The target was a bacterial AAA ATPase.

Target sequence: MLRTLVETELAARDASNVVNRLKAAAFPVPKTLESFDVATSSIQPKVFDYLSSLEWIRAQRNLAIIGPAGTGKSHTLIGLGTAAIHAGLKVRYFAAADLVETLYRGMADNTVGKIIESLLRVDLIILDELGFAPLDDTGTQLLFRLVAGAYERRSLAIGSHWPFEQWGRFLPEQTTAVSILDRLLHHATVVITDGQSYRMKDAQHRKENATTT

Starting nanobody, numbered sequentially along the chain: QVQLVESGGGLVQAGGSLRLSCAASGRTSRILLMGWFRQAPGKEREFVAAIFLILGSTYYADSVKGRFTISRDNAKNTVYLQMNSLKPEDTAVYYCAASGYHMDGRSPDEYDYWGQGTQVTVSS

Folding the sequences together gives this model.
């Protein structure tokens, strides 16, 4: 059983690159697409299959997953990011408030442009929990700079519990909020998650059982 | 859980106009995309027009661009297809479709809910 040392060393380097990219992504918890139960989620299997193909990332398209807490948004986002890394892509994950805080601190040092350009060297930027904390006018402008900078250049994936019509509650400057939505959604897959789709599947299963008696 | 009802089809002379309506009922609050497809006898169902309800963006097949206009009335959960300068090749059953997600709007596979269809016949 003699395999070449070169083949073994190349496999070890590929595995180390994946580990390094997973560290650089800064995911808060490990999640994979394989551990996500699509059958019990409100995400349709054909949408899940499309997103899992990662072709939308290679095409610099965006993703927006909108719905109540506990509907699988963060699991889906982290799982897609993990799959992208295994496919050789570079990913960064943020809770959106933490990223805006980082950009806000960059204003004091005049480094906002450098921070954004550094983020735009990856293939996918994940902004989770967008709208968990409200932004002021400055934070809204900083978010716009990222969204506009990524437009048709890199993929953004966002998760939010706010329906789009309620985004004015955390993006108080209306003109910039509209501009964010236009840039974010123009080339986007948009998915609505909700627990009601899950409850409807349960009600259908009970109806089927009742009709057999 | 979403029902779509088309209306406005009929017989019209070439060069004429028709306006199709599609009324959505049921759980409509999560619909993001509505569109129109058509199927002529012996042909595959083809894309006509769609509207992404969040941005109001509209999409058209090349064969109808400039002649057809999709629009919406959010208060009534209704979309319209205004068809002008009709040609005999526009003769088909027109289907309304809706989806709870948005990708590009042009593929029938993207849509989960379909109407029964309304016949449009354009005579020469």
């Amino acid at each position: 059983m003699l395999r070449t040392l070169v083949e073994t060393e190349l496999a070890a380097r590929d595995a180390s690159n994946v580990v390094n990219r997973l560290k650089a992504a800064a995911f808060p918890v490990p999640k994979t697409l394989e551990s996500f139960d699509v059958a019990t989620s409100s995400i349709q299997p054909k949408v899940f299959d499309y997103l899992s193909s990662l072709e939308w990332i290679r095409a610099q398209r965006n993703l927006a997953i909108i719905g109540p807490a506990g509907t699988g948004k963060s699991h889906t986002l982290i799982g897609l990011g993990t799959a992208a890394i295994h496919a050789g892509l570079k990913v960064r994950y943020f809770a959106a408030a933490d990223l805006v805080e980082t950009l806000y601190r960059g204003m004091a040092d005049n480094t906002v442009g450098k921070i954004i350009e550094s983020l735009l060297r990856v293939d996918l930027i994940i902004l989770d929990e967008l709208g968990f904390a409200p932004l002021d006018d400055t934070g809204t402008q900083l978010l716009f700079r990222l969204v506009a900078g990524a437009y048709e250049r890199r993929s953004l994936a966002i998760g939010s519990h706010w329906p789009f019509e309620q985004w004015g509650r955390f993006l108080p400057e209306q003109t910039t909020a509209v501009s964010i939505l236009d840039r974010l959604l123009h080339h986007a897959t948009v998915v609505i998650t909700d627990g009601q789709s899950y409850r409807m599947k349960d009600a259908q299963h009970r109806k089927e059982n009742a009709t057999t008696t | 859980q979403v029902q779509l009802v088309e209306s406005g089809g009929g017989l019209v002379q070439a060069g004429g106009s028709l306006r199709l309506s599609c009324a959505a009922s049921g759980r409509t609050s999560r619909i993001l995309l509505m569109g129109w497809f058509r199927q002529a006898p012996g042909k595959e169902r083809e894309f006509v027009a769609a509207i992404f309800l969040i941005l109001g963006s509209t999409y058209y097949a090349d064969s109808v661009k400039g002649r057809f206009t999709i629009s919406r009335d959010n208060a009534k959960n209704t979309v319209y297809l205004q068809m002008n300068s009709l040609k005999p090749e526009d003769t088909a059953v027109y289907y309304c479709a809706a989806s709870g997600y948005h990708m590009d709007g042009r593929s029938p596979d993207e849509y989960d809910y379909w109407g029964q269809g309304t016949q449009v016949t354009v005579s020469s």

All structures and binding changes described here were computed predictions, and none was measured.

When L55Y/D109G was introduced into the starting nanobody, the first parent, predicted binding weakened. In CDR2, Leu55 had packed against the target's helical residues Asp182 and Leu185, and tyrosine did the same. In CDR3, Asp109 had hydrogen-bonded through its backbone to the target's Lys46, a bond that glycine kept. The contacts therefore left the loss unexplained, although removing a negative charge near a lysine may have contributed.

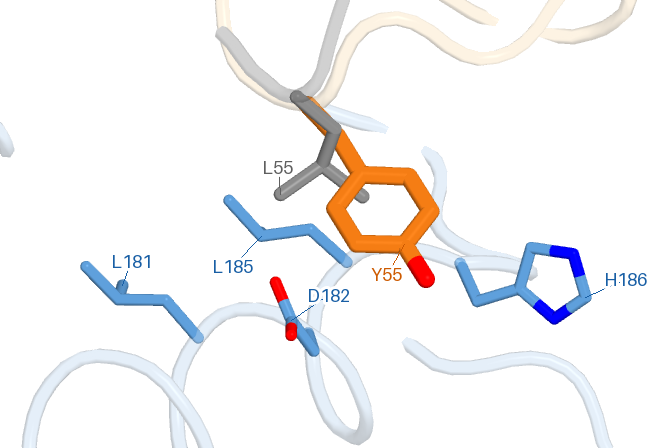
L55Y beside target Asp182 and Leu185, with the old side chain in gray, the new one in orange and target residues in blue. Here and below, any dashes link polar atoms that lie close in one sampled model; the text goes by what most predictions agree on, which may be fewer bonds.

In the second round, L32T/D112A brought a large loss of predicted affinity. Leu32 in CDR1 had rested on Val190 and Ile192 of a target strand, while Asp112 in CDR3 had formed a hydrogen bond with the target's Gln44 and a salt bridge with its Lys46. Threonine put a hydroxyl at a hydrophobic contact, and alanine could make neither polar interaction. The variant could not be placed reliably on the target, so its contacts were unknown.

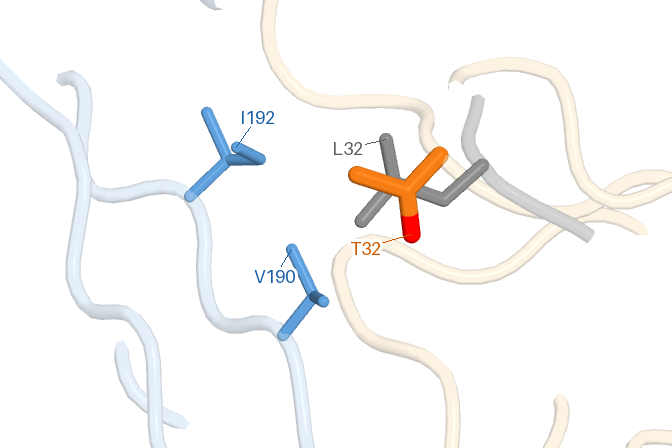
L32T with target Val190 and Ile192.

The combination R30Y/F52N/L55R/D112Y greatly weakened the modelled interaction. The binder's Arg30 had lain against target Ile192 and paired with Asp194, and its Phe52 had covered target Leu185 and Val190. The mutations removed the charges at positions 30 and 112 and made the hydrophobic residues at 52 and 55 polar. No dependable complex emerged, and the loss could not be assigned to any one change.

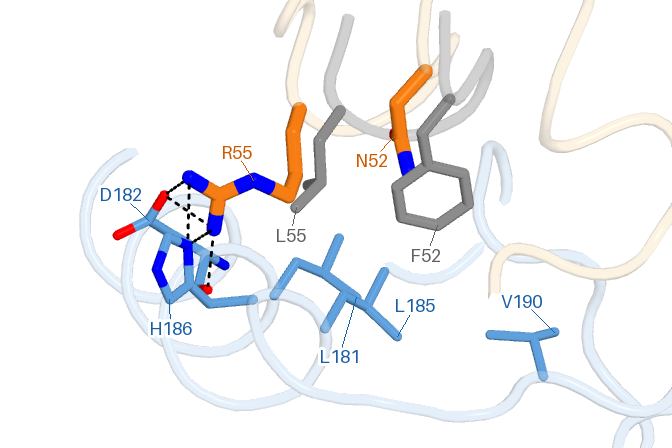
L55R and F52N near target Asp182, Leu185 and Val190.

The L32P/L55K/Y101F/E110T variant, set against the parent, was predicted to be a much weaker binder. Tyr101 in CDR3 had packed against the target's Gln44, Lys46 and Val47 and hydrogen-bonded to Lys46, which the binder's Glu110 only grazed. Phenylalanine lacked the tyrosine hydroxyl, proline restricted the CDR1 backbone, and lysine brought charge to a partly hydrophobic contact. Any of these might have mattered, but the binding mode was too uncertain to tell.

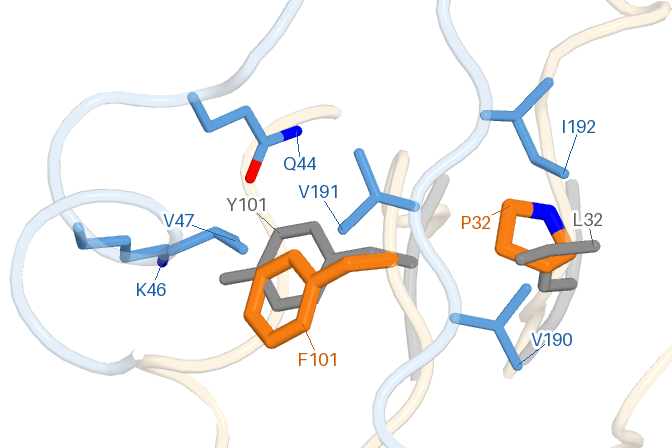
Y101F and L32P with target Gln44, Lys46, Val47, Val190 and Ile192.

With L55R/D112Q, predicted binding suffered severely. Arginine at binder position 55 might in principle have paired with target Asp182, but it replaced a leucine that also lay against target Leu185. Glutamine at 112 could still form hydrogen bonds but had no charge to offer target Lys46. No credible bound arrangement was found to support either possible interaction.

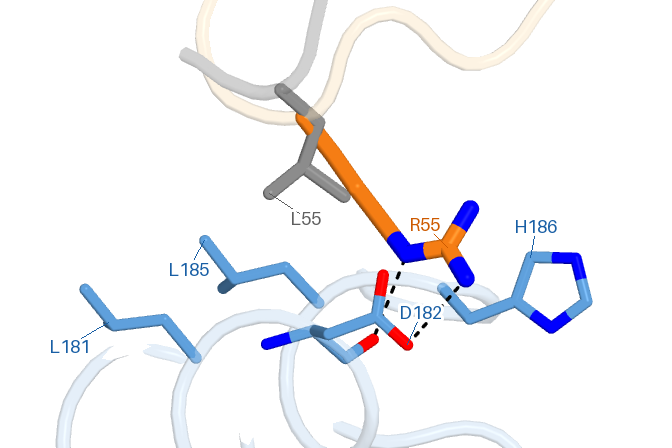
L55R beside target Asp182 and Leu185.

The binder bearing R27Y/G100D/Y101W/M103F underperformed the parent in the prediction. Position 27, previously without a stable contact, gained a hydrogen bond to target Asp194. Gly100 had only brushed target Ile192, whereas aspartate bonded to the target's Gln44 and formed a salt bridge with its Lys201. The binder's Arg30 also gained a hydrogen bond to the Ile192 backbone.

Against these gains, Trp101 packed on target Lys46, Val47 and Thr189 but gave up the tyrosine's hydrogen bond and its contact with Gln44. Met103 had packed on target Tyr50 and Thr189, while Phe103 lay against Tyr50 and Arg61 and kept the backbone bond to Arg61. The larger side chains may have fitted less well, and the new polar contacts did not ensure a better result.

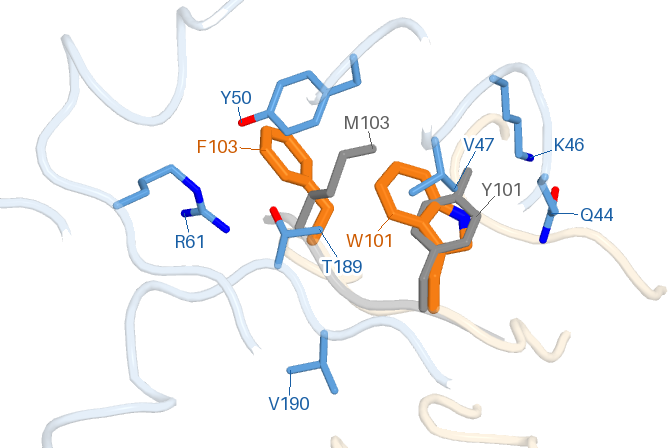
Y101W and M103F among target Lys46, Val47, Tyr50, Arg61 and Thr189.

When F52Y/L55Y/G100Q/M103Y was introduced into the parent, predicted binding fell sharply. Every mutation added size and a polar group, including at the binder's hydrophobic contacts with target Leu185, Val190 and Tyr50. Crowding or the burial of unpaired hydroxyls was a plausible cause, but there was no trustworthy model of the complex in which to check.

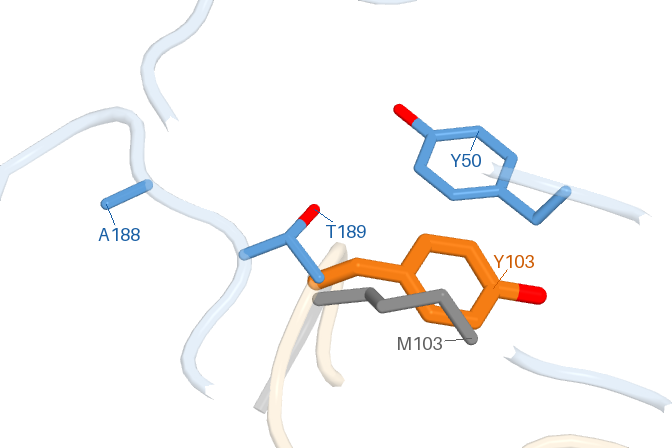
M103Y near target Tyr50, Ala188 and Thr189.

The pair L55F/D112I led to a large drop in computed affinity. Phenylalanine kept binder position 55 hydrophobic but put a broad ring where leucine had met target Asp182 and Leu185. Isoleucine at 112 could not reproduce the aspartate's bonds to target Gln44 and Lys46. The variant's placement was unresolved, and so was the share of each mutation in the loss.

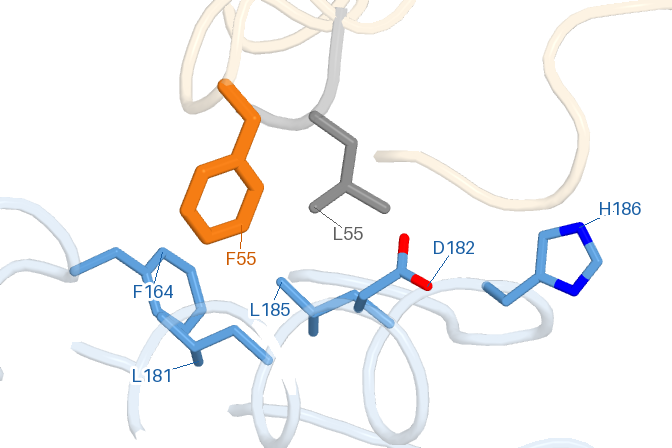
L55F with target Phe164, Asp182 and Leu185.

The effect of I54F/E110Y was to weaken the predicted interaction greatly. Ile54 in CDR2 had nestled against the target's Phe164 and Leu185, and Glu110 had sat at the fringe of the interface near target Lys46. The variant yielded no convincing complex. A ring may have been too bulky for the isoleucine's site, though the loss of the acid at 110 could also have counted.

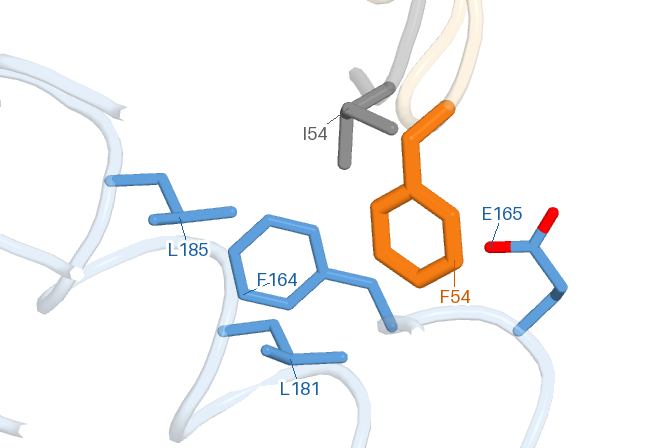
I54F beside target Phe164 and Leu185.

Compared with the parent, the R30Y/F52L variant was expected to bind far more weakly. Tyrosine could not preserve the salt bridge from binder position 30 to target Asp194, and leucine offered less surface than Phe52 for covering target Leu185 and Val190. Its position on the target was again uncertain. Merely keeping residue 52 hydrophobic was not enough in this combination.

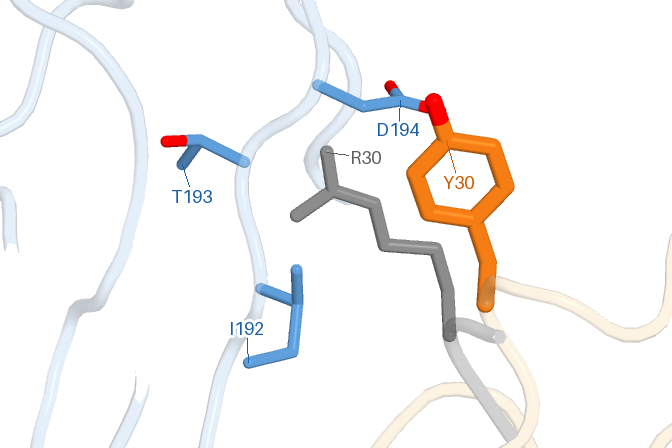
R30Y with target Ile192, Thr193 and Asp194.

In the case of M103I/D112L, predicted binding was essentially unaffected, and the parent was retained. Ile103 kept the packing on target Tyr50 and the backbone bond to Arg61 but no longer reached Thr189. Leu112 lay against target Gln44 in place of the aspartate's polar bonds. The binder's Tyr101 lost its hold on Lys46, while its Asp109 gained packing and a salt bridge there. This apparent handover suggested that Asp112 was replaceable when another acid engaged the lysine.

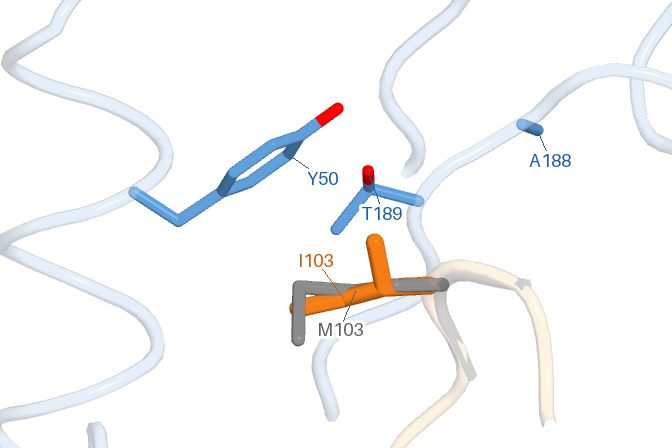
M103I near target Tyr50, Ala188 and Thr189.

The binder bearing Y101H/H102F/S107E/D112N was predicted to outperform the parent, and it became the new parent. His101 gave up the tyrosine's contacts with target Lys46, kept those with Gln44 and Val47, and added packing on Val191 and a hydrogen bond to the Ser42 backbone. At position 102, phenylalanine lost the histidine's bond to the backbone of target Ala188, but retained the main-chain pairing with Val190 and also packed against that valine.

Glu107, replacing a serine with no stable contact, only skimmed target Lys46, and Asn112 made only marginal contact with Gln44. The binder's Asp109 again took over Lys46, exchanging its backbone bond for packing and a salt bridge. A closer fit to the hydrophobic strand may have driven the gain, but no mutation was tested alone.

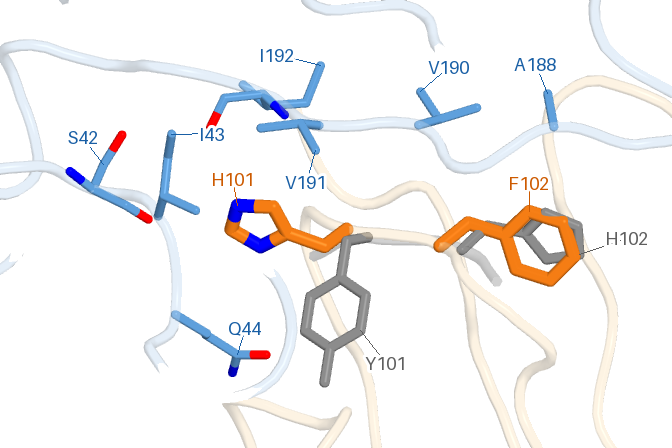
Y101H and H102F with target Ser42, Gln44, Ala188, Val190 and Val191.

When R30N/G100T was introduced into this parent, predicted binding improved, and both mutations were carried forward. Asn30 still packed against target Ile192 but lost the arginine's packing and salt bridge with Asp194, so that ion pair was dispensable here. Thr100, like the glycine, made only glancing contact with Ile192. The contacts did not account for the gain, although threonine might have made CDR3 less flexible.

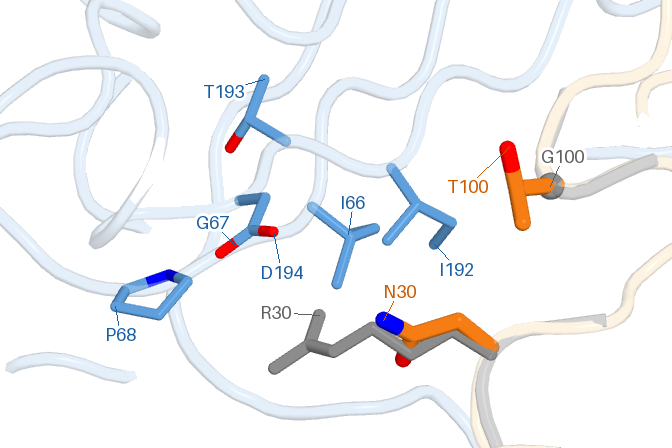
R30N and G100T near target Ile192, Thr193 and Asp194.

The pair L32E/D109Y produced a large loss of predicted affinity. Glu32 still touched target Ile192 but lost the leucine's contact with Val190 and brought its negative charge close to the target's Glu165. Tyr109 packed on target Lys46 without the aspartate's salt bridge. New hydrogen bonds involving backbone atoms, from the binder's His101 and Glu110 to Gln44 and from Met103 to Arg61, did not compensate. Both mutations worsened the charge match, the likeliest explanation.

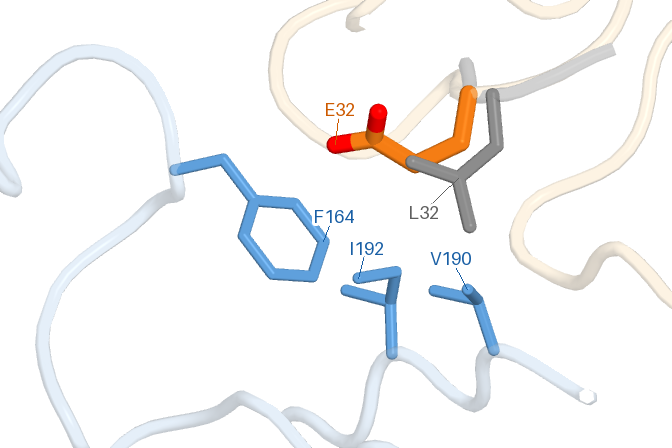
L32E with target Phe164, Val190 and Ile192.

The mutations L32V/S99N greatly strengthened the predicted interaction and were kept. Val32 retained the packing on target Ile192 and relinquished Val190, as glutamate had, but introduced no charge. Ser99 had lacked a stable contact, whereas Asn99 hydrogen-bonded to target Gln44. The binder's Thr100 also gained a bond to Gln44, and His101 gained one to its backbone. Because an amide can both donate and accept hydrogen bonds, Gln44 suited this polar cluster. The cluster plausibly explained the gain, though the valine's contribution was not separated from it.

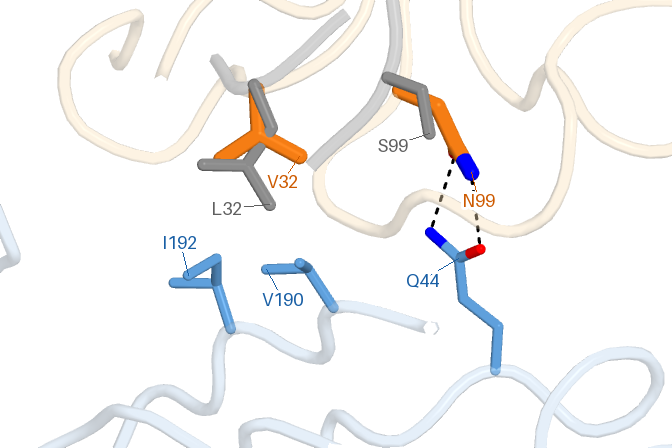
L32V and S99N with target Gln44, Val190 and Ile192.

This variant, R30N/L32V/S99N/G100T/Y101H/H102F/S107E/D112N relative to the start, was the best design overall. Its interface was modelled with confidence, and its predicted binding was far stronger than that of the starting nanobody.

Final sequence: QVQLVESGGGLVQAGGSLRLSCAASGRTSNIVLMGWFRQAPGKEREFVAAIFLILGSTYYADSVKGRFTISRDNAKNTVYLQMNSLKPEDTAVYYCAANTHFMDGREPDEYNYWGQGTQVTVSS

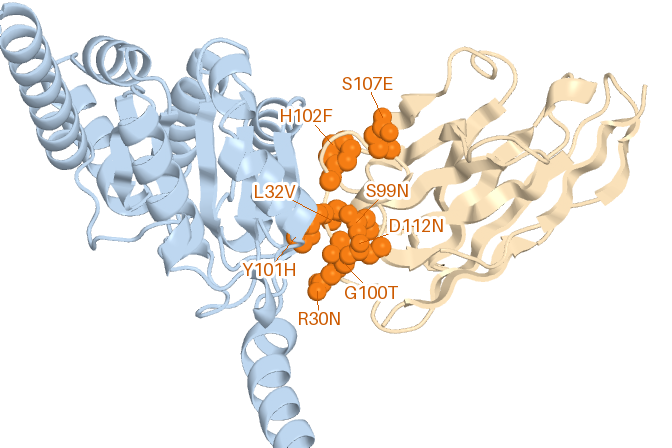
The final complex, with the target in pale blue, the binder in pale orange and side chains that differ from the start as orange spheres.

The predictions favored a binder whose CDR3 paired with the target's strand, through main-chain bonds from Thr100 to Ile192 and from Phe102 to Val190. Around that pairing they favored a ring at 102 against target Val190, a histidine at 101 against Val47 and Val191, and a hydrophobic side chain at 103 against Tyr50. The target's Gln44 was best served by neutral hydrogen-bonding residues at binder positions 99 to 101, and its Lys46 by an acid at 109. Near target Ile192, compact uncharged residues at 30 and 32 sufficed, and the starting salt bridges from 30 and 112 were not required.

In CDR2, the predictions favored keeping Phe52, Ile54 and Leu55 around target Leu185, since every variant that altered one of them fared worse, though always with other mutations present. They disfavored extra bulk or charge on that patch, an acid at 32 near target Glu165, and removal of the acid at 109.